Redesigning a nanobody against a YhcG N-terminal domain

The surface this nanobody covers is mostly helical, with an aromatic patch of tyrosines and phenylalanines flanked by polar and charged side chains. It belongs to a YhcG N-terminal domain-containing protein from Bacteroidota.

Target sequence: MEINNQNLFNKVIELLVKARQKVSQTINNTMATAYFEIGKMIVEEEQQGKERAEYGKQILNELSEKLVSEFGKGFSKRNLEQMRQFYLTYSIAQTVSAQLSKGQKLSDEFKNIHIF

Starting nanobody: EVQLVESGGGVVQPGGSLRLSCAASGFTSGINIIYWYRQAAGIERELIASINFRGTKNYVDSVKGRFTISRDNSENTMYLQMNSLRAEDTGLYYCARLGFQFGFGDDLPITPRLYWGQGTLVTVSS

Predicted complex (target, then binder):
């Protein structure tokens, strides 16, 4: 194998590794966005049924059943709860940012947020 | 491995400008909020600007109109353009990032993490 052939193979391998990494990053970012939006939809639906404590549980059970049937185990009730918490944690952090930028003191409900 | 590296600090006269950079590596998700904090001697670190993944920006009143936060989509880098600098802007400037780590397997643990850079010093000589 000539030195030029080894250099070509290494360059092609490096290009393919970088291309595959880019595809993986794009897929991961797209799925993270989907999970975030699902969490948002769950929270918004729960707020609409706020008067009934059982409504939130019922939504997650029904949604999970339908989504597991269509897409598999990745949409278990536990995973939907993780998506909901993903949105809520982000929303709290965004609210804190907005309060501080307006010169407002943190409300008592946000003073104990330790975002590490 | 996750890293945030600030650069662009230095010494500048009042009325001058500096552009700070925050380069991020090792992150797996684009859902984030990125912050600039500053810390003057003897004072607690203060939030001065933020930008979220949708492009929403926030500034404290003391920098509004003078500082602009932005990001470069292609280089995973965030910037703070600082204009009309004053002596009171002197301090150590940190970038910080609220990110989320995703677990593996059938579980989907999503763990919030706040990452900090080491800081870059800005001195506005009076």
């Amino acid at each position: 194998m000539e030195i030029n052939n080894q250099n070509l193979f290494n360059k092609v391998i490096e290009l393919l590794v970088k291309a595959r990494q880019k595809v993986s990053q794009t897929i991961n970012n797209t799925m993270a966005t989907a999970y975030f939006e699902i969490g948002k939809m769950i929270v918004e639906e729960e707020q609409q049924g706020k008067e009934r404590a059982e409504y939130g549980k019922q939504i997650l059970n029904e949604l999970s059943e339908k989504l597991v049937s269509e897409f598999g185990k990745g949409f278990s009730k536990r995973n939907l709860e993780q998506m909901r918490q993903f949105y809520l944690t982000y929303s709290i952090a965004q609210t804190v940012s907005a309060q501080l930028s307006k010169g407002q003191k943190l409300s008592d409900e946000f003073k104990n947020i330790h975002i590490f | 491995e996750v890293q945030l590296v600030e650069s662009g600090g230095g010494v500048v006269q009042p009325g001058g400008s500096l552009r700070l950079s925050c380069a991020a590596s090792g992150f797996t998700s684009g859902i984030n909020i990125i912050y600039w904090y500053r810390q003057a001697a003897g004072i607690e670190r203060e939030l001065i600007a933020s930008i979220n993944f949708r492009g929403t920006k926030n500034y404290v009143d003391s920098v509004k109109g003078r500082f602009t936060i932005s990001r470069d989509n292609s280089e995973n880098t965030m910037y703070l353009q600082m204009n009309s600098l004053r002596a009171e802007d002197t301090g150590l400037y940190y970038c910080a990032r609220l990110g989320f780590q995703f677990g593996f397997g059938d579980d989907l643990p999503i763990t919030p993490r706040l990452y900090w850079g080491q800081g870059t010093l800005v001195t506005v000589s009076s």

All structures and outcomes here are computed, and none has been checked by experiment. Residues are numbered sequentially along each chain, without an antibody numbering scheme.

At the start, all three binding loops reach the aromatic patch, made up of target Tyr35, Phe36, Phe86 and Tyr90. The nanobody's CDR1 supplies Ile31 and Ile33, CDR2 supplies Phe53, and CDR3 supplies Phe100, Phe102, Leu108 and Ile110. Each round makes replacements in the best design so far and is judged against that design.

1. Ile34Asp/Asp106Glu changes a CDR1 residue with no lasting target contact and a CDR3 aspartate that rests against target Lys73 and makes a backbone hydrogen bond to target Asn79. Predicted affinity is higher, and both replacements are carried forward. Glu106 keeps those contacts and adds a salt bridge to Lys73, plausibly through its longer reach. Binder Ile31 now meets target Tyr90, whose hydrogen bond passes from binder Asn52 to the Phe53 backbone. Either replacement could account for the gain.

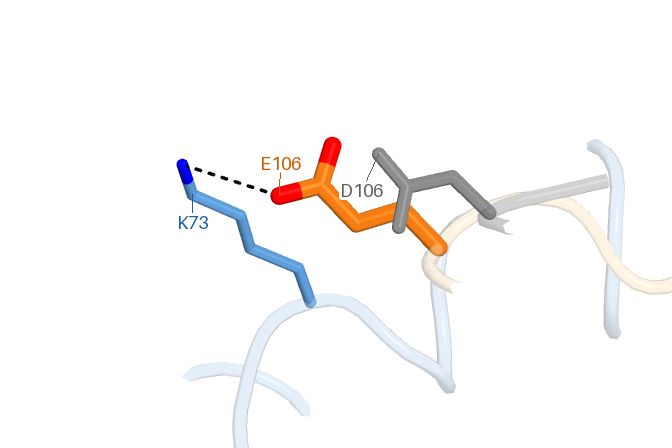
Asp106Glu beside target Lys73, with the old side chain in gray, the new one in orange and the target in blue. Each close-up shows one of several predicted models, with close polar atoms joined by dashes; only those that persist from model to model count as bonds in the text.

2. Asn58His replaces a CDR2 residue that touches target Ser97 and Ser101 and hydrogen-bonds to the latter. The design ranks about the same, so Asn58 stays. Histidine preserves the bond and also reaches target Ala98, an extra contact that seems to be worth little.

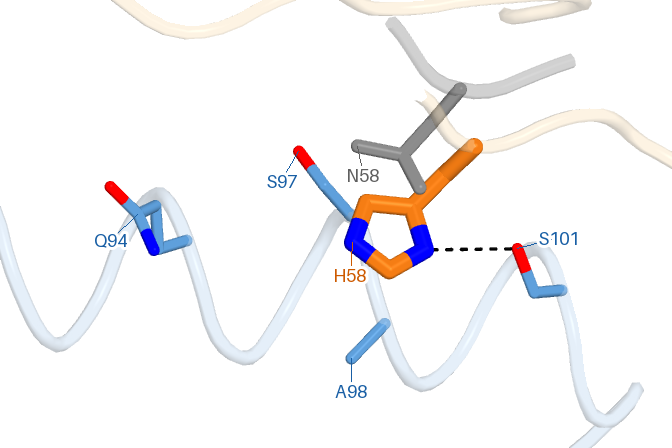
Asn58His with target Gln94, Ser97, Ala98 and Ser101.

3. Ser29Phe/Asn32Tyr puts two rings into CDR1, where Ser29 only grazes target Asn29 and Ala32, and Asn32 grazes target Tyr90. The pair is predicted to be tolerated but is not kept. Phe29 settles against target Asn28 and Ala32, while Tyr32 remains at the margin. Binder Ile31 loses target Ala32 and binder Phe53 loses target Phe36, so gains and losses may cancel.

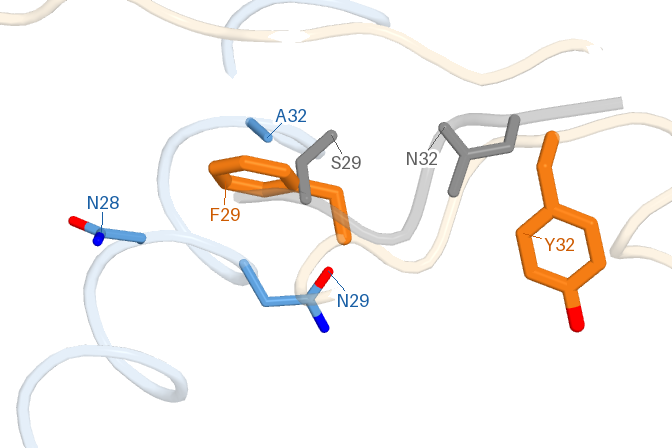
Ser29Phe/Asn32Tyr with target Asn28, Asn29 and Ala32.

4. Thr28Ser/Asn58Thr alters a CDR1 threonine that brushes target Asn28 and Asn29, along with the asparagine lying against target Ser97 and Ser101. Computed binding holds level, and neither is adopted. Ser28 is just as peripheral, and Thr58 keeps the Ser101 hydrogen bond without the packing, which suggests that this packing is dispensable.

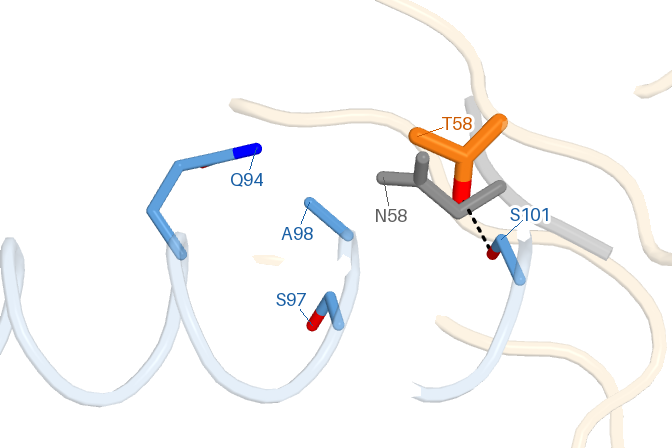
Asn58Thr with target Gln94, Ser97, Ala98 and Ser101.

5. Ser29Phe/Glu106Asp enlarges the serine near target Asn29 and Ala32 and shortens the glutamate that engages target Lys73 and Asn79. The design ranks lower and is dropped. Phe29 contacts Ala32, but Asp106 leaves Lys73 and only skims target Ser76 and Asn79. Binder Leu47 and Asn58 also lose contacts with target Ser97, Leu100 and Ser101. Such scattered losses suggest a shift of the whole nanobody, which cannot be pinned on either replacement alone.

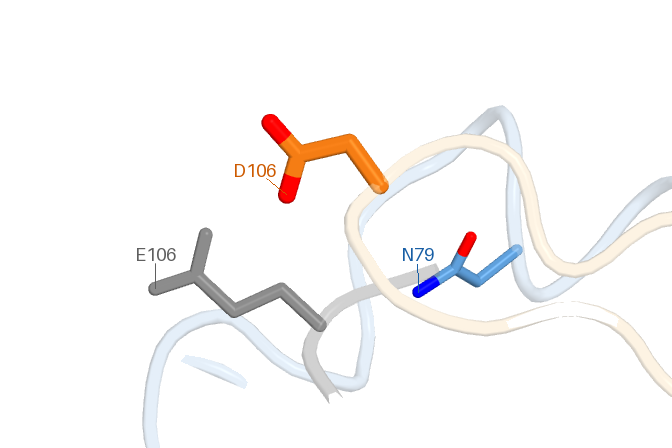
Glu106Asp with target Asn79, the old binder superimposed on the new pose.

6. Lys57Thr/Glu106Asp combines the same shortening beside target Lys73 with a change to a CDR2 lysine that has no stable target partner. Predicted affinity is essentially unchanged, and the best design so far stands. Asp106 loses Lys73 but holds its backbone bond to target Asn79, while Thr57 stays out of contact. The salt bridge therefore appears to be optional.

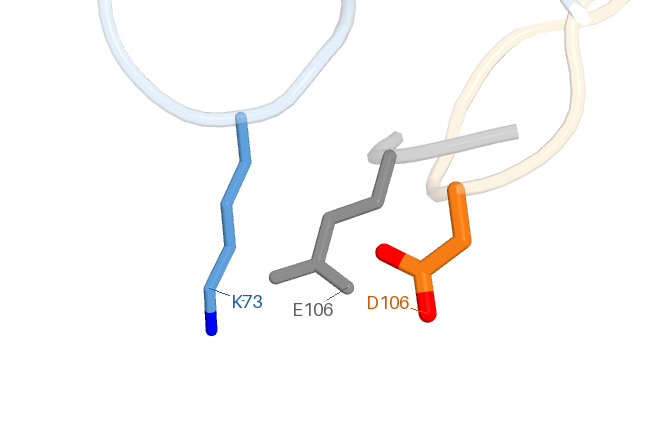
Glu106Asp with target Lys73.

7. Pro112Gln replaces a CDR3 proline that sits against target Thr89. This is predicted to be damaging, so the proline stays. Gln112 still touches Thr89 and even hydrogen-bonds to it, and binder Thr28 and Phe104 gain contacts, so the contacts do not explain the result. Proline restricts backbone motion and may help hold this loop in shape.

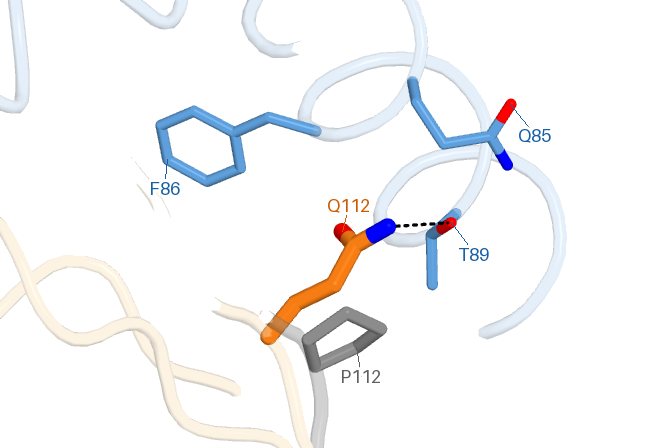
Pro112Gln with target Gln85, Phe86 and Thr89.

8. Arg54Glu/Glu106Asp changes two salt-bridging residues: Arg54 in CDR2 pairs with target Glu37, and Glu106 with target Lys73. Computed binding goes up, making this the best design so far. Both bridges are gone. Glu54 lightly touches target Tyr90, while Asp106 still lies against Lys73 and bonds through the backbone to target Asn79. The contacts offer no clear reason. Since Asp106 brings no gain in its earlier pairings, Glu54 is the likelier contributor, though it is not tested alone.

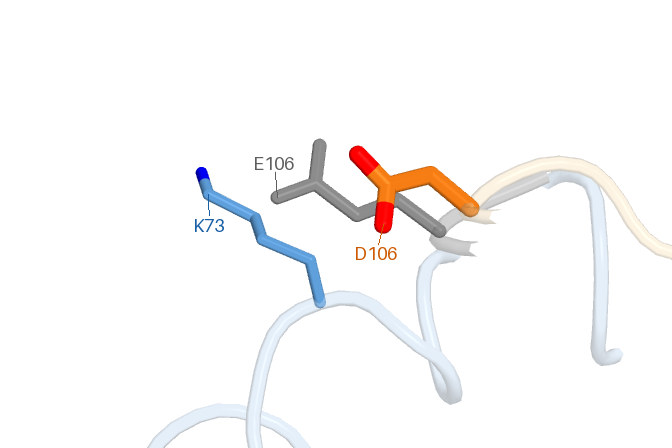
Glu106Asp with target Lys73.

9. Asn52Asp puts a charge on a CDR2 residue that touches and hydrogen-bonds to target Gln94. The replacement is predicted to be tolerated, without a gain, and Asn52 is retained. Aspartate has nearly the same shape and keeps the hydrogen bond, which may be enough despite its looser packing.

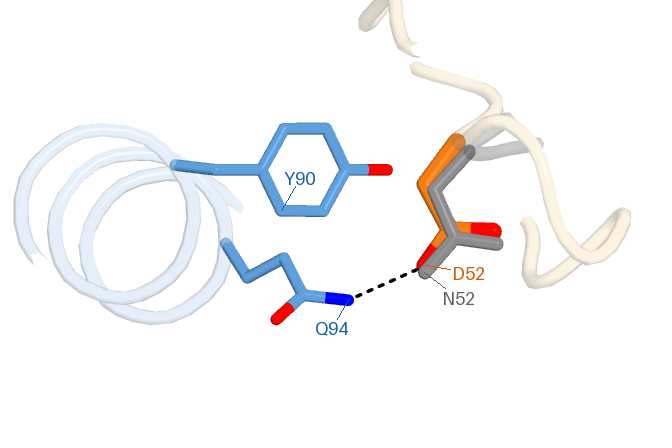
Asn52Asp with target Tyr90 and Gln94.

10. Thr28Ile makes a hydrophobic residue of one that skims target Gln25, Asn28 and Asn29. The ranking hardly moves, and threonine stays. Ile28 fits more closely against Asn28, but binder Phe53 loses its backbone bond to target Tyr90, possibly offsetting any benefit.

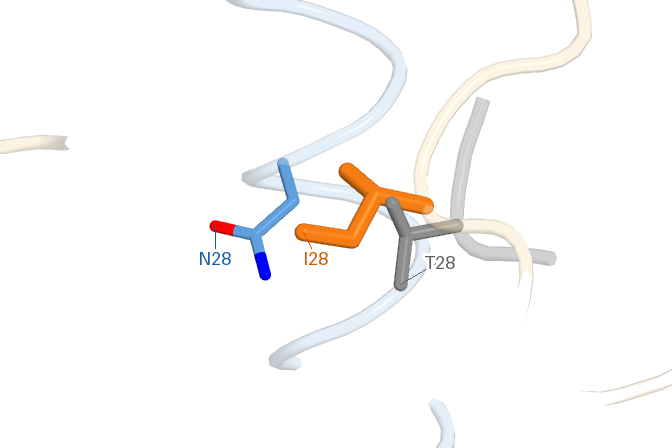
Thr28Ile with target Asn28.

11. Asn58Tyr places a large ring where asparagine touches and hydrogen-bonds to target Ser101. Predicted affinity is similar, and the replacement is left behind. Tyr58 trades the bond for contact along target Ser97, Ala98 and Ser101, and binder Asp107 gains a salt bridge with target Arg78. Position 58 seems to accept neutral side chains of quite different sizes.

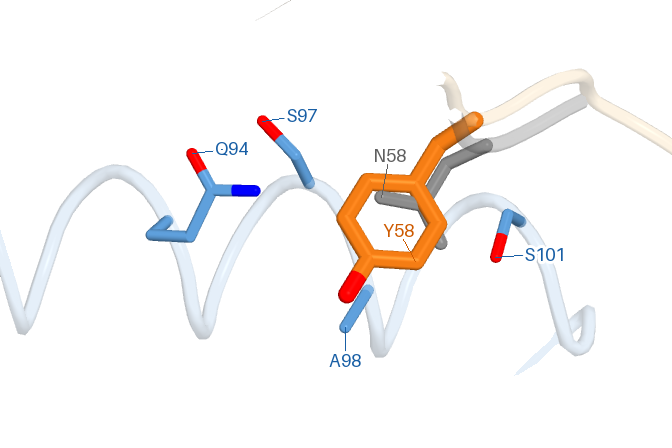
Asn58Tyr with target Gln94, Ser97, Ala98 and Ser101.

12. Glu54Arg/Asn58Asp restores arginine where glutamate grazes target Tyr90, and makes an acid of the asparagine bonded to target Ser101. Computed binding goes down, and both are discarded. Arg54 regains its bridge to target Glu37, while Asp58 loses the hydrogen bond and makes only faint contact. The result fits a preference for glutamate at 54, a cost to burying charge at 58, or both.

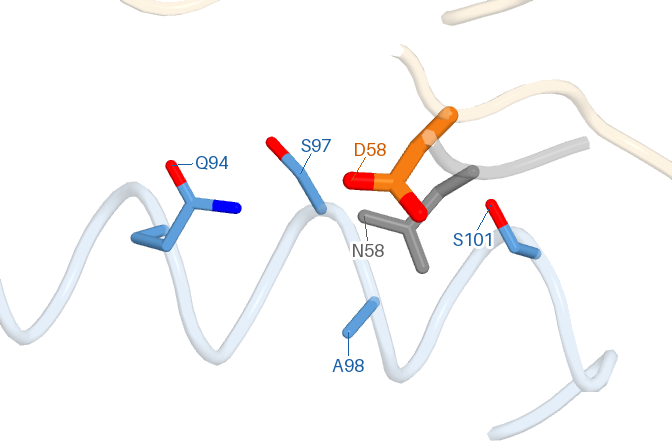
Asn58Asp with target Gln94, Ser97, Ala98 and Ser101.

13. Asn32Tyr, now on its own, enlarges a residue at the fringe of target Tyr90. It ranks level with the best design so far and is not carried forward. Tyrosine engages Tyr90 no more firmly, and binder Ile31 and Phe53 each lose a contact. This position seems poorly placed to use a ring.

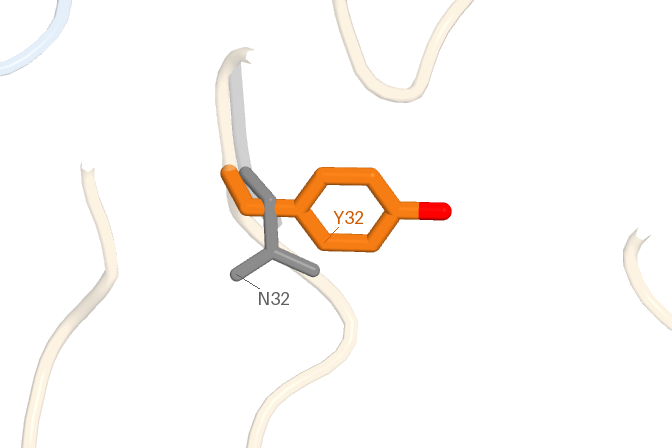
Asn32Tyr, with no target residue near enough to be drawn.

14. Pro109Lys replaces a CDR3 proline in glancing contact with target Gln82. It is predicted to be advantageous and joins the best design so far. Lys109 itself still only brushes Gln82, but binder Phe104 now lies against target Asn28 and Tyr35, and binder Thr28 against Asn28. Some contacts disappear, including hydrogen bonds from binder Gly30 and Asn58. The benefit is probably indirect: removing this proline may let the loop settle differently.

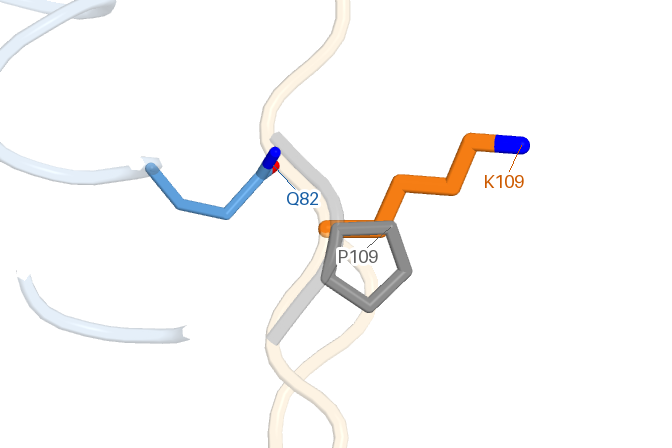
Pro109Lys with target Gln82.

15. Phe104Pro/Lys109Glu removes the ring lying on target Asn28 and Tyr35 and reverses the charge near target Gln82. Predicted affinity is lower, so Phe104 and Lys109 remain. Glu109 forms a salt bridge with target Arg78, but Pro104 makes no lasting contact, and binder Ile110 also loses Tyr35. Uncovering that tyrosine is a plausible cause, although the two replacements are not separated.

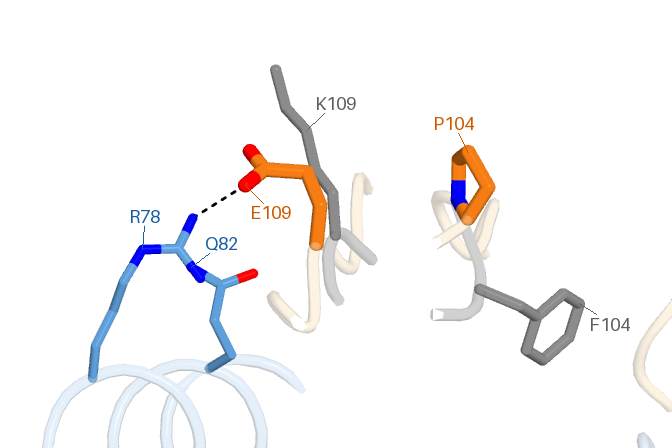
Phe104Pro/Lys109Glu with target Arg78 and Gln82, the old binder superimposed on the new pose.

16. Asn52Lys/Phe102Leu changes the hydrogen-bond partner of target Gln94 and a CDR3 ring that spans target Ala32 and Phe86. The pair ranks lower and is set aside. Lys52 lies along target Tyr90 and Gln94 without the bond, and Leu102 keeps Ala32 but misses Phe86. Binder Ile110 again loses target Tyr35. The missing bond and the reduced aromatic packing could each be responsible.

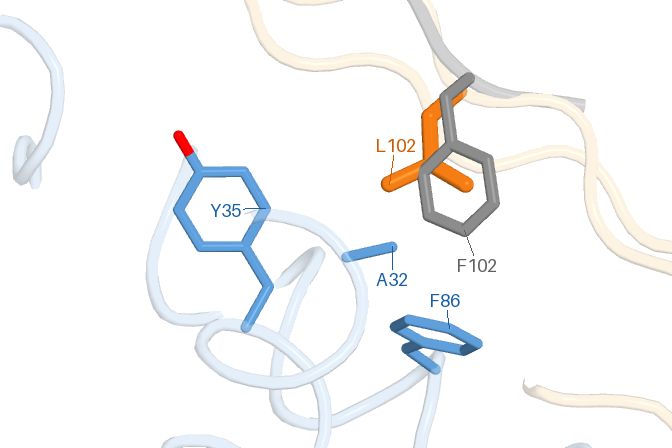
Phe102Leu with target Ala32, Tyr35 and Phe86.

17. Asp106Glu/Ile110Val lengthens the acid at target Lys73 and Asn79 and trims an isoleucine touching target Tyr35, Gln82 and Phe86. Computed binding stays about where it is, and neither is taken up. Glu106 makes the same contacts as aspartate, with no salt bridge this time. Val110 gives up some packing but keeps Phe86 and the backbone bond to Gln82, which may be the more important interactions.

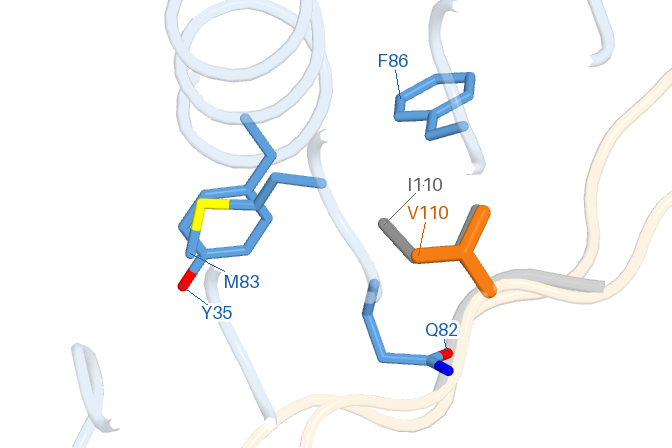
Ile110Val with target Tyr35, Gln82, Met83 and Phe86.

The best design overall comes from round 14 and carries Ile34Asp/Arg54Glu/Pro109Lys, with position 106 back at its original aspartate. It ranks far higher than the starting nanobody, and its interface is predicted with confidence.

Final nanobody: EVQLVESGGGVVQPGGSLRLSCAASGFTSGINIDYWYRQAAGIERELIASINFEGTKNYVDSVKGRFTISRDNSENTMYLQMNSLRAEDTGLYYCARLGFQFGFGDDLKITPRLYWGQGTLVTVSS

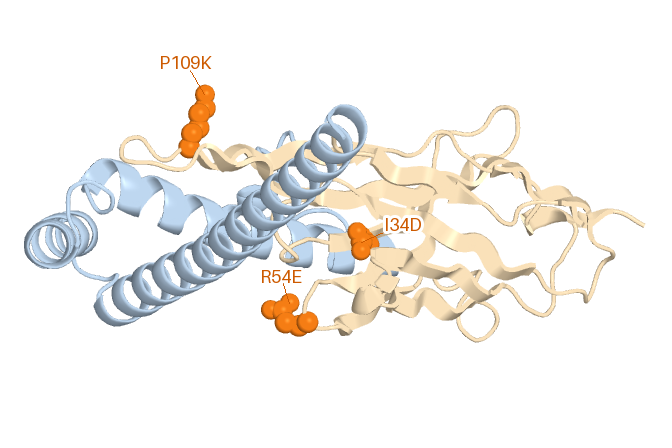
The final complex, with the target in pale blue, the binder in pale orange and side chains that differ from the start as orange spheres.

What does this target want from a binder? The predictions favor hydrophobic cover over its aromatic patch. Binder Ile31, Ile33, Phe53 and Phe100 surround target Tyr90, binder Phe102 and Ile110 help cover target Phe86, and binder Phe104 and Leu108 meet target Tyr35. Many of these are never varied, so their role is inferred from the structure. Hydrogen bonds complete the fit, from the CDR3 backbone to target Arg78, Asn79 and Gln82, and from a short asparagine or aspartate at binder position 52 to target Gln94.

Around that core, the favored nanobody has Asp34, Lys109, Pro112 and Glu54, which hydrogen-bonds to target Tyr90 in the final model. Either acid can serve at 106, and the neutral alternatives tried at 28, 32 and 58 make little difference. The predictions argue against glutamine at 112 and, less directly because the changes come in pairs, against losing the rings at 102 and 104 or placing lysine at 52 or aspartate at 58. They also give little reason to chase salt bridges, since designs that gain one to target Glu37 or Arg78 can still rank lower.